Student: The target is a peptidase from Streptococcus, or possibly one domain of it. Its site is mostly helical, with a few loop residues. The binder is a 73-residue minibinder with two helices.

The target sequence: MGLGKISYDPNQHEILRSELNRIQSNFENLMAELEKVKNVVENELKGEAASNLEISISNLMNKLSQENSNWSTVIGNARTVEDELKNADRQAASVSVSP

The starting binder: NSLYEGLSEGEKKDLRAIERILRVVIDFIKEIRSRAIKAADFLKKFDSEKLRNIRENIEEFIAFLTEVLEELN

This is the structural model for those sequences.
Amino acid sequence: MGLGKISYDPNQHEILRSELNRIQSNFENLMAELEKVKNVVENELKGEAASNLEISISNLMNKLSQENSNWSTVIGNARTVEDELKNADRQAASVSVSP
Amino acid sequence: NSLYEGLSEGEKKDLRAIERILRVVIDFIKEIRSRAIKAADFLKKFDSEKLRNIRENIEEFIAFLTEVLEELN
């Protein structure tokens, strides 16, 4: 039965952190693309439809900005947990090699 | 496409430009969602309450991105 042998692996945690950081970079690229849309709407379109579209784009940008900030917290929490797993692994190894 | 009726040629061009950029945005969101799913799957390997909480936060984020993709479609 392969019921979840759990072992700490620093290389796998580094992969996780890399993926989370890549997501944050993609958020920044996404925000840059949305800014282009906002600029087109602000400068080129007129009327009530343009105003509604600009509001919708701004709301989406605000939601994504908030999620980008939350993502920084996720990255920080993952680092904290990695440190805790590293410490637990070290304690388990210490018991095993005790004289 | 009925959205184009009654618009000037400049307005039609601008809407097409917006549509193209939103497709790029959709592609970014899809990629972010895919990476978040991978991260959540990775965290399933660990039986820790703190990692489970992080995985759940990532799963809520995936749900948010799914809603955004539906809104943009």

How are variants judged?

Tutor: Every structure and binding verdict here is computed, not measured. Each round edits the template, meaning the best design so far, and is compared with it. Edits always name binder residues.

Student: Round 1 is V68→I, in helix 2. The start has no reliable placement on the target, so V68 has no contacts to cite. My budget covers only variants that improve binding. Does this qualify?

Tutor: It doesn't; predicted binding is flat. The placement stays uncertain, so an extra methyl group here seems to settle nothing.

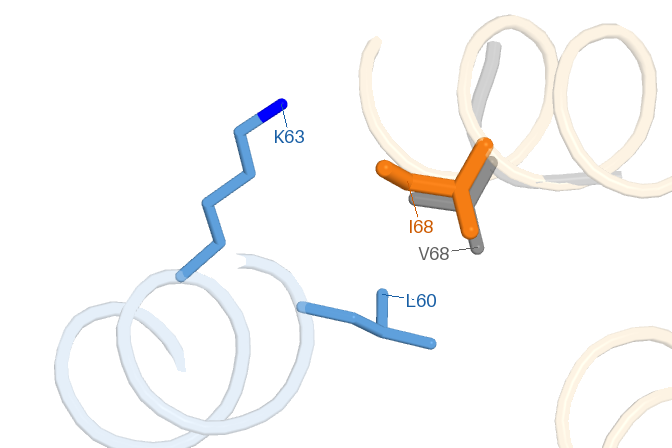
V68→I near target L60 and K63, with the old side chain gray, the new one orange and target residues blue. Dashes in these pictures mark polar contacts in a single prediction; the text goes by what most predictions agree on, which may be fewer bonds.

Student: Round 2 is F61→R, also in helix 2, where F61 likewise has no assignable partners. What is the expected outcome?

Tutor: Likely much improved, and this becomes the template. The binder now has a defined position, with R61 lying against target E67, N70 and W71 and forming a salt bridge to E67. That pairing, impossible for phenylalanine, probably anchors the helix.

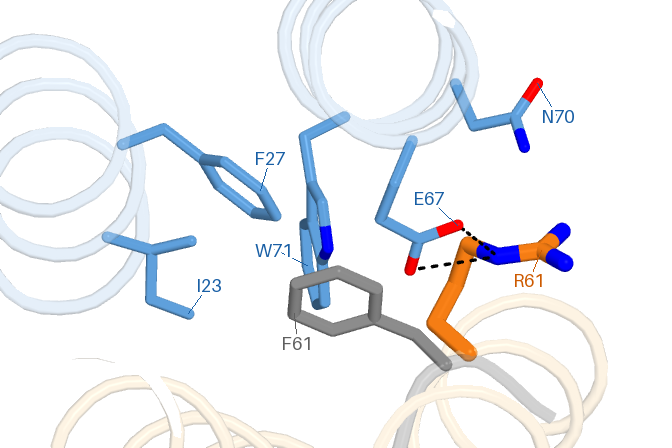
F61→R with target E67, N70 and W71.

Student: Round 3 is L65→V, in helix 2, where leucine rests on target E67. Tighter or looser than the template?

Tutor: Looser, by prediction. Valine only grazes target E67 and W71. It is shorter and less suited to helices, and either could matter.

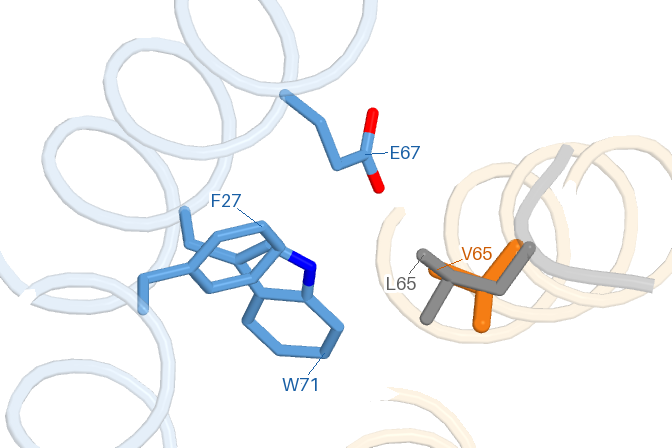
L65→V with target F27, E67 and W71.

Student: Round 4 pairs L3→Y with L65→V. Loop residue L3 has no lasting target contact, while L65 meets target E67. Does the pair earn a place in my budget?

Tutor: It doesn't; computed binding goes down. Y3 finds no steady partner, V65 hardly reaches E67, and binder V25 and L72 lose target E33 and L60, respectively. The valine, already unfavorable alone, may be explanation enough.

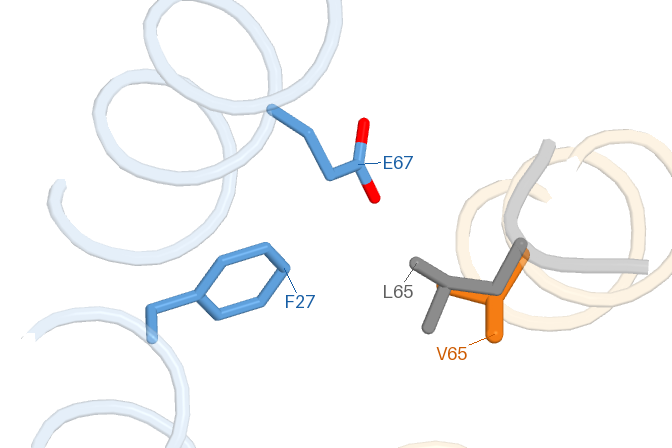
L65→V with target F27 and E67.

Student: Round 5 combines L15→R and I29→W in helix 1. L15 touches target L45, and I29 touches target L30 and L64. Report the expected outcome.

Tutor: Likely impaired. W29 adds target L60, but R15 leaves L45 and merely brushes target L53. Binder D14 also loses L45, and binder F28 loses target N26. A charge on a greasy patch or the bulky ring could be responsible; this round can't separate them.

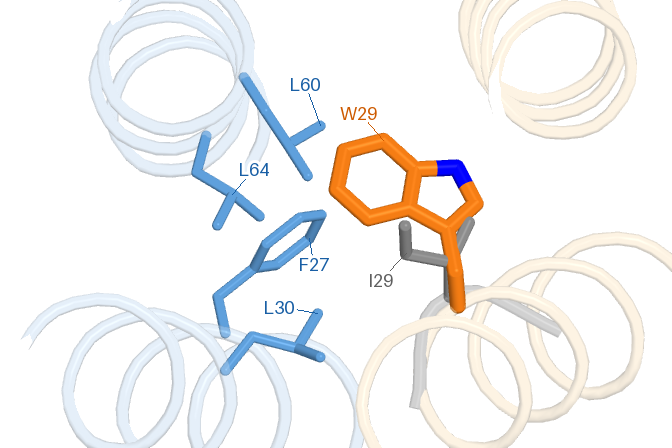
I29→W with target L30, L60 and L64.

Student: Round 6 is I54→T, in helix 2, where isoleucine sits against target A78 and V81. Does it bind more tightly or more loosely?

Tutor: More loosely, as modelled. Threonine keeps A78 but loses V81, and binder D14, L22 and V25 lose contacts too. A smaller, polar side chain probably covers this nonpolar spot poorly.

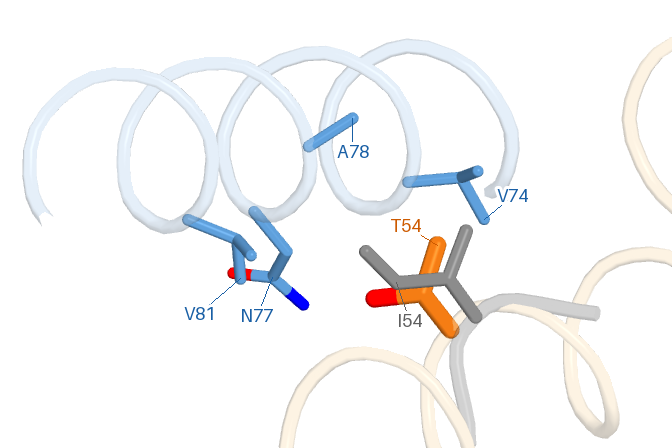
I54→T with target A78 and V81.

Student: Round 7 is I32→F, in helix 1, where isoleucine nestles against target I23, N26 and F27. Does it qualify as an improvement?

Tutor: It doesn't; predicted binding falls sharply. The binder no longer has a trustworthy placement, so there are no new contacts to read. The ring may be too large for that space.

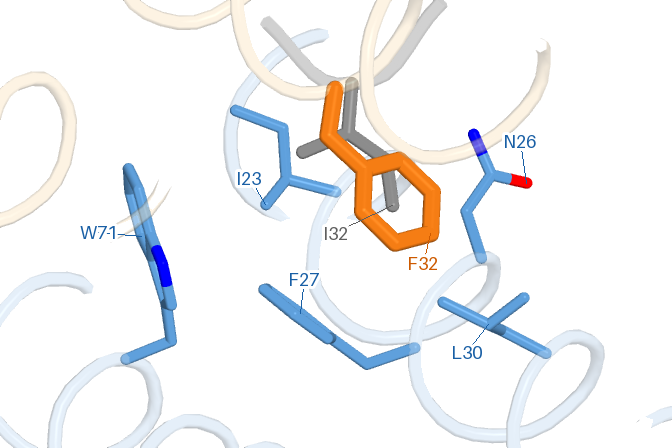
I32→F with target I23, N26 and F27.

Student: Round 8 is D47→Y, in the loop between the helices, where aspartate just brushes target K5. What should I expect?

Tutor: Binding is likely comparable, so the template stays. Tyrosine only skims target I6, while binder D14 and I18 lose target L45 and L53, respectively. Neither side chain at 47 engages much, which may explain the indifference.

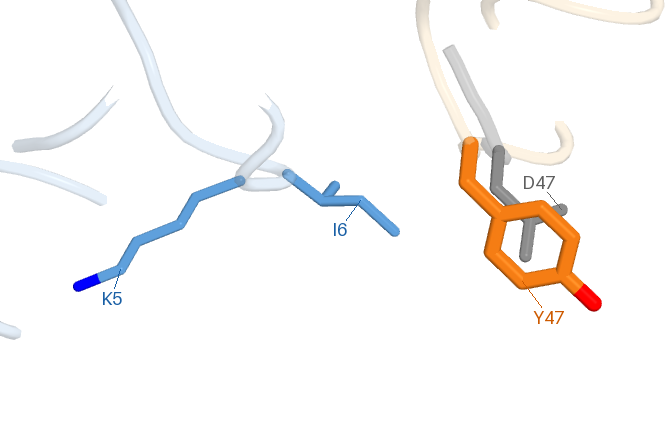
D47→Y with target K5 and I6.

Student: Round 9 is R61→K. The arginine bridges to target E67 and also touches N70 and W71. Tighter or looser?

Tutor: Far looser in the prediction, with no dependable placement. Positive charge alone apparently isn't enough. Arginine's longer reach and flat, hydrogen-bonding guanidinium group probably offer a combination that both lysine and phenylalanine lack.

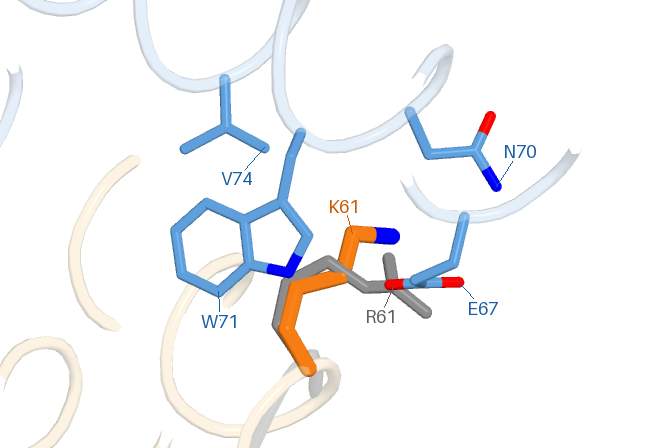
R61→K with target E67, N70 and W71.

Student: Round 10 is I21→R, in helix 1, where isoleucine contacts target E33, K36 and V37. Is it worth my budget?

Tutor: It is; predicted binding goes up, and this becomes the template. R21 keeps V37 and forms a salt bridge with E33, though binder F28 loses its contact with E33. The bridge seems to outweigh the nearby positive charge of target K36.

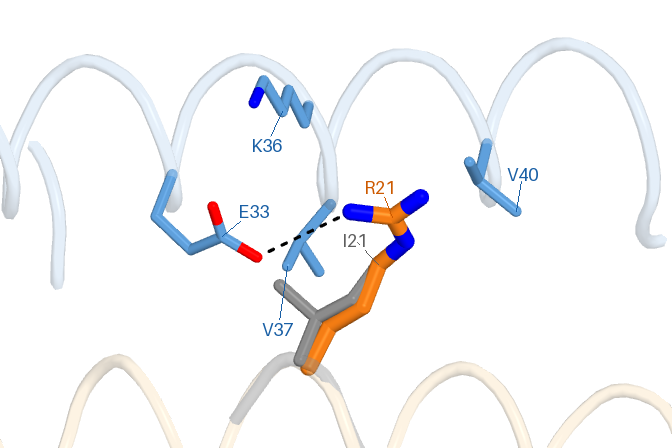
I21→R with target E33, K36 and V37.

Student: Round 11 combines I29→K and I32→F. I29 now touches target L30, and I32 touches target I23, N26 and F27. Give the expected outcome.

Tutor: Likely severely impaired. K29 has no stable partner, and F32 trades N26 for target W71. Other contacts rearrange, with binder F46 losing target Q12, for example. Lysine probably suits L30 poorly, but I32→F alone is very damaging in round 7, so lysine's share is unclear.

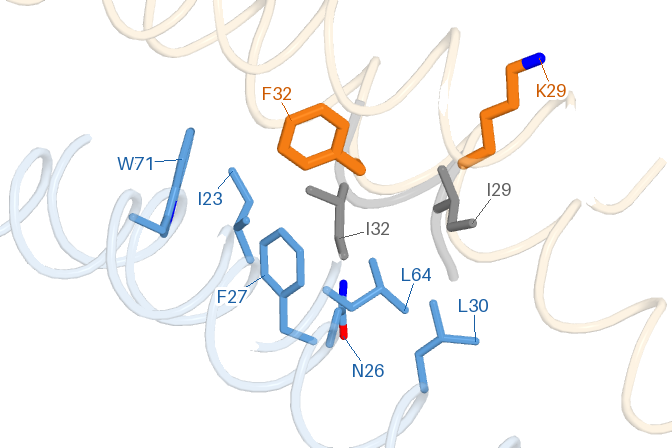
I32→F and I29→K with target I23, N26, F27, L30 and W71.

Student: Round 12 pairs I18→V with A39→L in helix 1. I18 contacts target V40, V41, L45 and L53, while A39 scarcely reaches target L16 and E19. Is the hold tighter or looser?

Tutor: Tighter, by prediction, and both edits enter the template. V18 keeps only V40 and V41, but L39 settles against target L16, E19 and L20. Nearby, binder K44 and K45 gain backbone hydrogen bonds to target K5 and I6. Leucine plausibly fills a gap, though neither edit is tested alone.

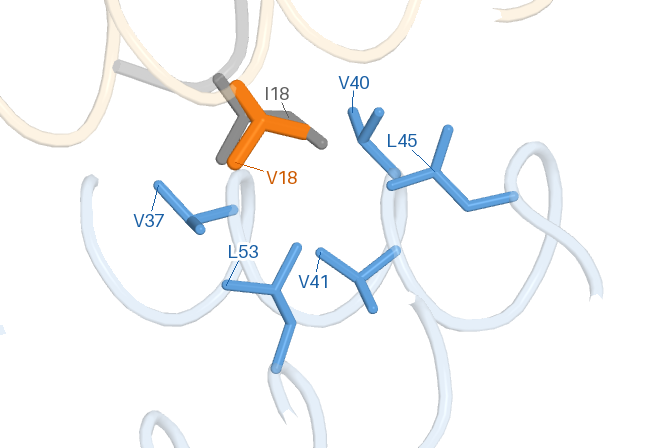
I18→V with target V40, V41, L45 and L53.

Student: Round 13 is R21→I. The arginine bridges to target E33 and leans on K36 and V37. Does the reversal qualify for my budget?

Tutor: It doesn't; modelled binding goes down. Isoleucine touches E33 and V37 without a salt bridge, and the backbone bonds to target K5 and I6 disappear. As in round 10, the charge pair appears to matter.

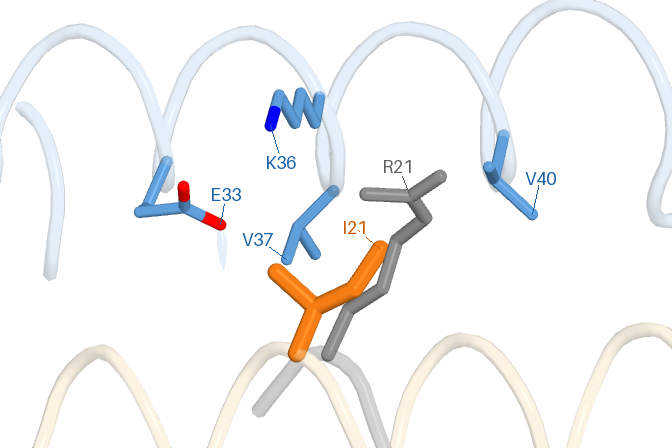
R21→I with target E33, K36 and V37.

Student: Round 14 is L65→P, at the helix 2 leucine lying on target E67. How is it expected to compare?

Tutor: Likely greatly impaired, and the binder's position becomes uncertain. Proline lacks the backbone hydrogen that a helix needs for bonding, so it probably distorts helix 2 a turn from binder R61.

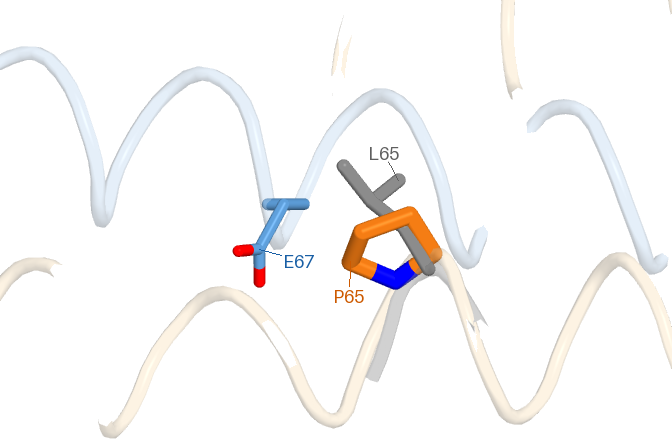
L65→P with target E67.

Student: Round 15 is D14→A, in helix 1, where aspartate lies against target E44 and L45. Tighter or looser?

Tutor: Tighter, as computed, and the template takes the edit. Alanine keeps both contacts, binder E11 gains target L45, and binder V18 shifts from target V41 to V37. Removing a negative charge beside E44 probably relieves repulsion, and alanine also favors helices.

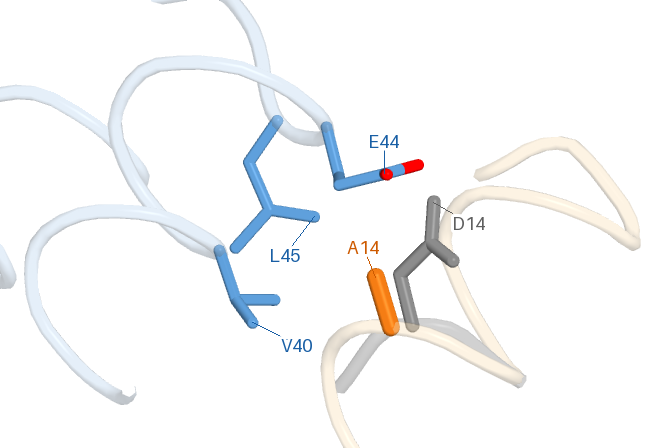
D14→A with target E44 and L45.

Student: Round 16 is L39→K, where leucine meets target L16, E19 and L20. Does it make the cut?

Tutor: It doesn't; expected binding drops steeply. Lysine keeps L16 and E19 but loses L20, with no salt bridge to E19. Binder F42 loses target I15, and the backbone bonds to target K5 and I6 go. Despite the glutamate, this spot seems to want a nonpolar side chain.

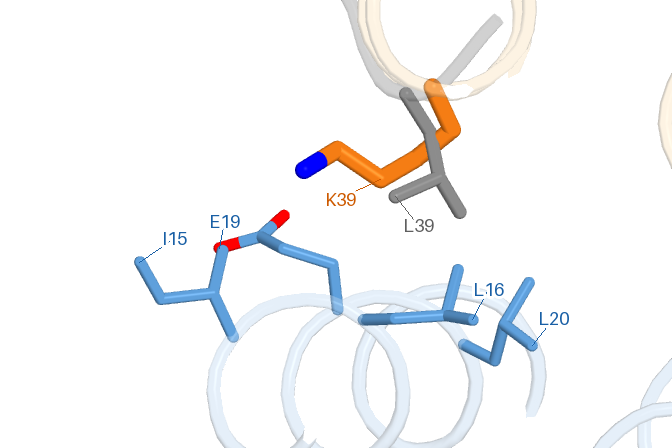
L39→K with target I15, L16, E19 and L20.

Student: Round 17 is N57→S, in helix 2, where asparagine rests on target V74. Report the expected outcome.

Tutor: Likely comparable, leaving the template unchanged. Serine makes only glancing contact with V74, suggesting that this contact contributes little.

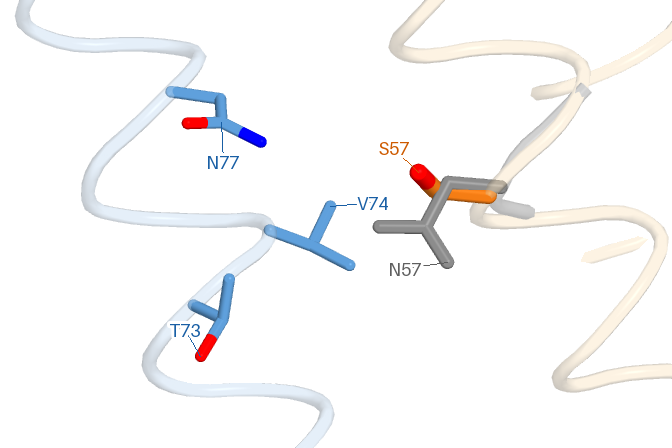
N57→S with target T73, V74 and N77.

Student: Round 18 is A36→W, in helix 1, where alanine sits against target W71. Does it bind more tightly or more loosely?

Tutor: Much more loosely, by prediction. Tryptophan adds target I23 and V74, but binder L43 loses target L16, and the backbone bonds to target K5 and I6 vanish. The ring probably wedges that end of the helix away, costing more than its new contacts repay.

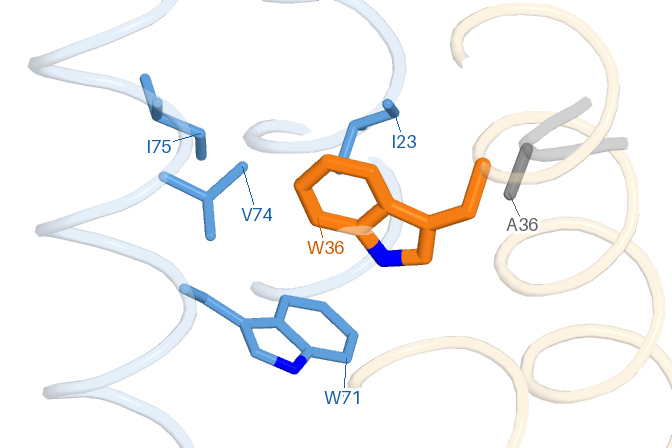
A36→W with target I23, W71 and V74.

Student: Which design is best overall?

Tutor: The template from round 15, carrying D14→A, I18→V, I21→R, A39→L and F61→R. It is predicted to bind far better than the start, with a confidently modelled interface.

Its sequence: NSLYEGLSEGEKKALRAVERRLRVVIDFIKEIRSRAIKLADFLKKFDSEKLRNIRENIEERIAFLTEVLEELN

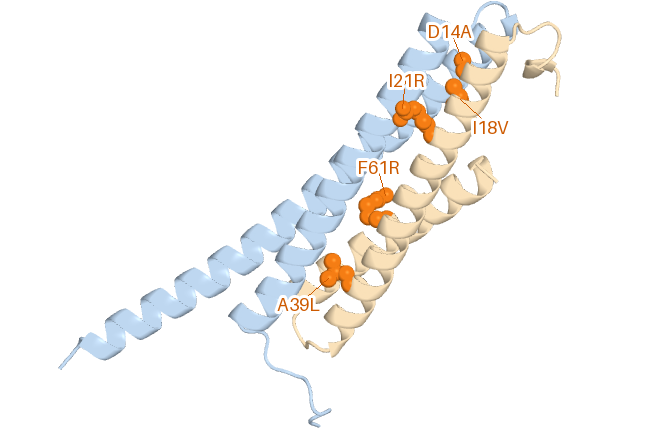
The whole final complex, with the target pale blue, the binder pale orange and side chains that differ from the start as orange spheres.

Student: What does this target want from a binder?

Tutor: The predictions favor arginine at binder 61, against target E67, N70 and W71, and at binder 21, paired with target E33. They also favor aliphatic side chains of fitting size: binder I32 by target F27, L39 by target L16 and L20, I54 by target A78, and L65 by target E67. Alanine suits binder 14, beside target E44, and binder 36, against target W71. Backbone bonds from binder K44 and K45 to target K5 and I6 accompany the best designs, while binder 47 and 57 tolerate the edits tried.

On the binder, the predictions argue against lysine at 39 or 61, large rings at 32, 36 or 61, aspartate at 14, threonine at 54, and valine or especially proline at 65.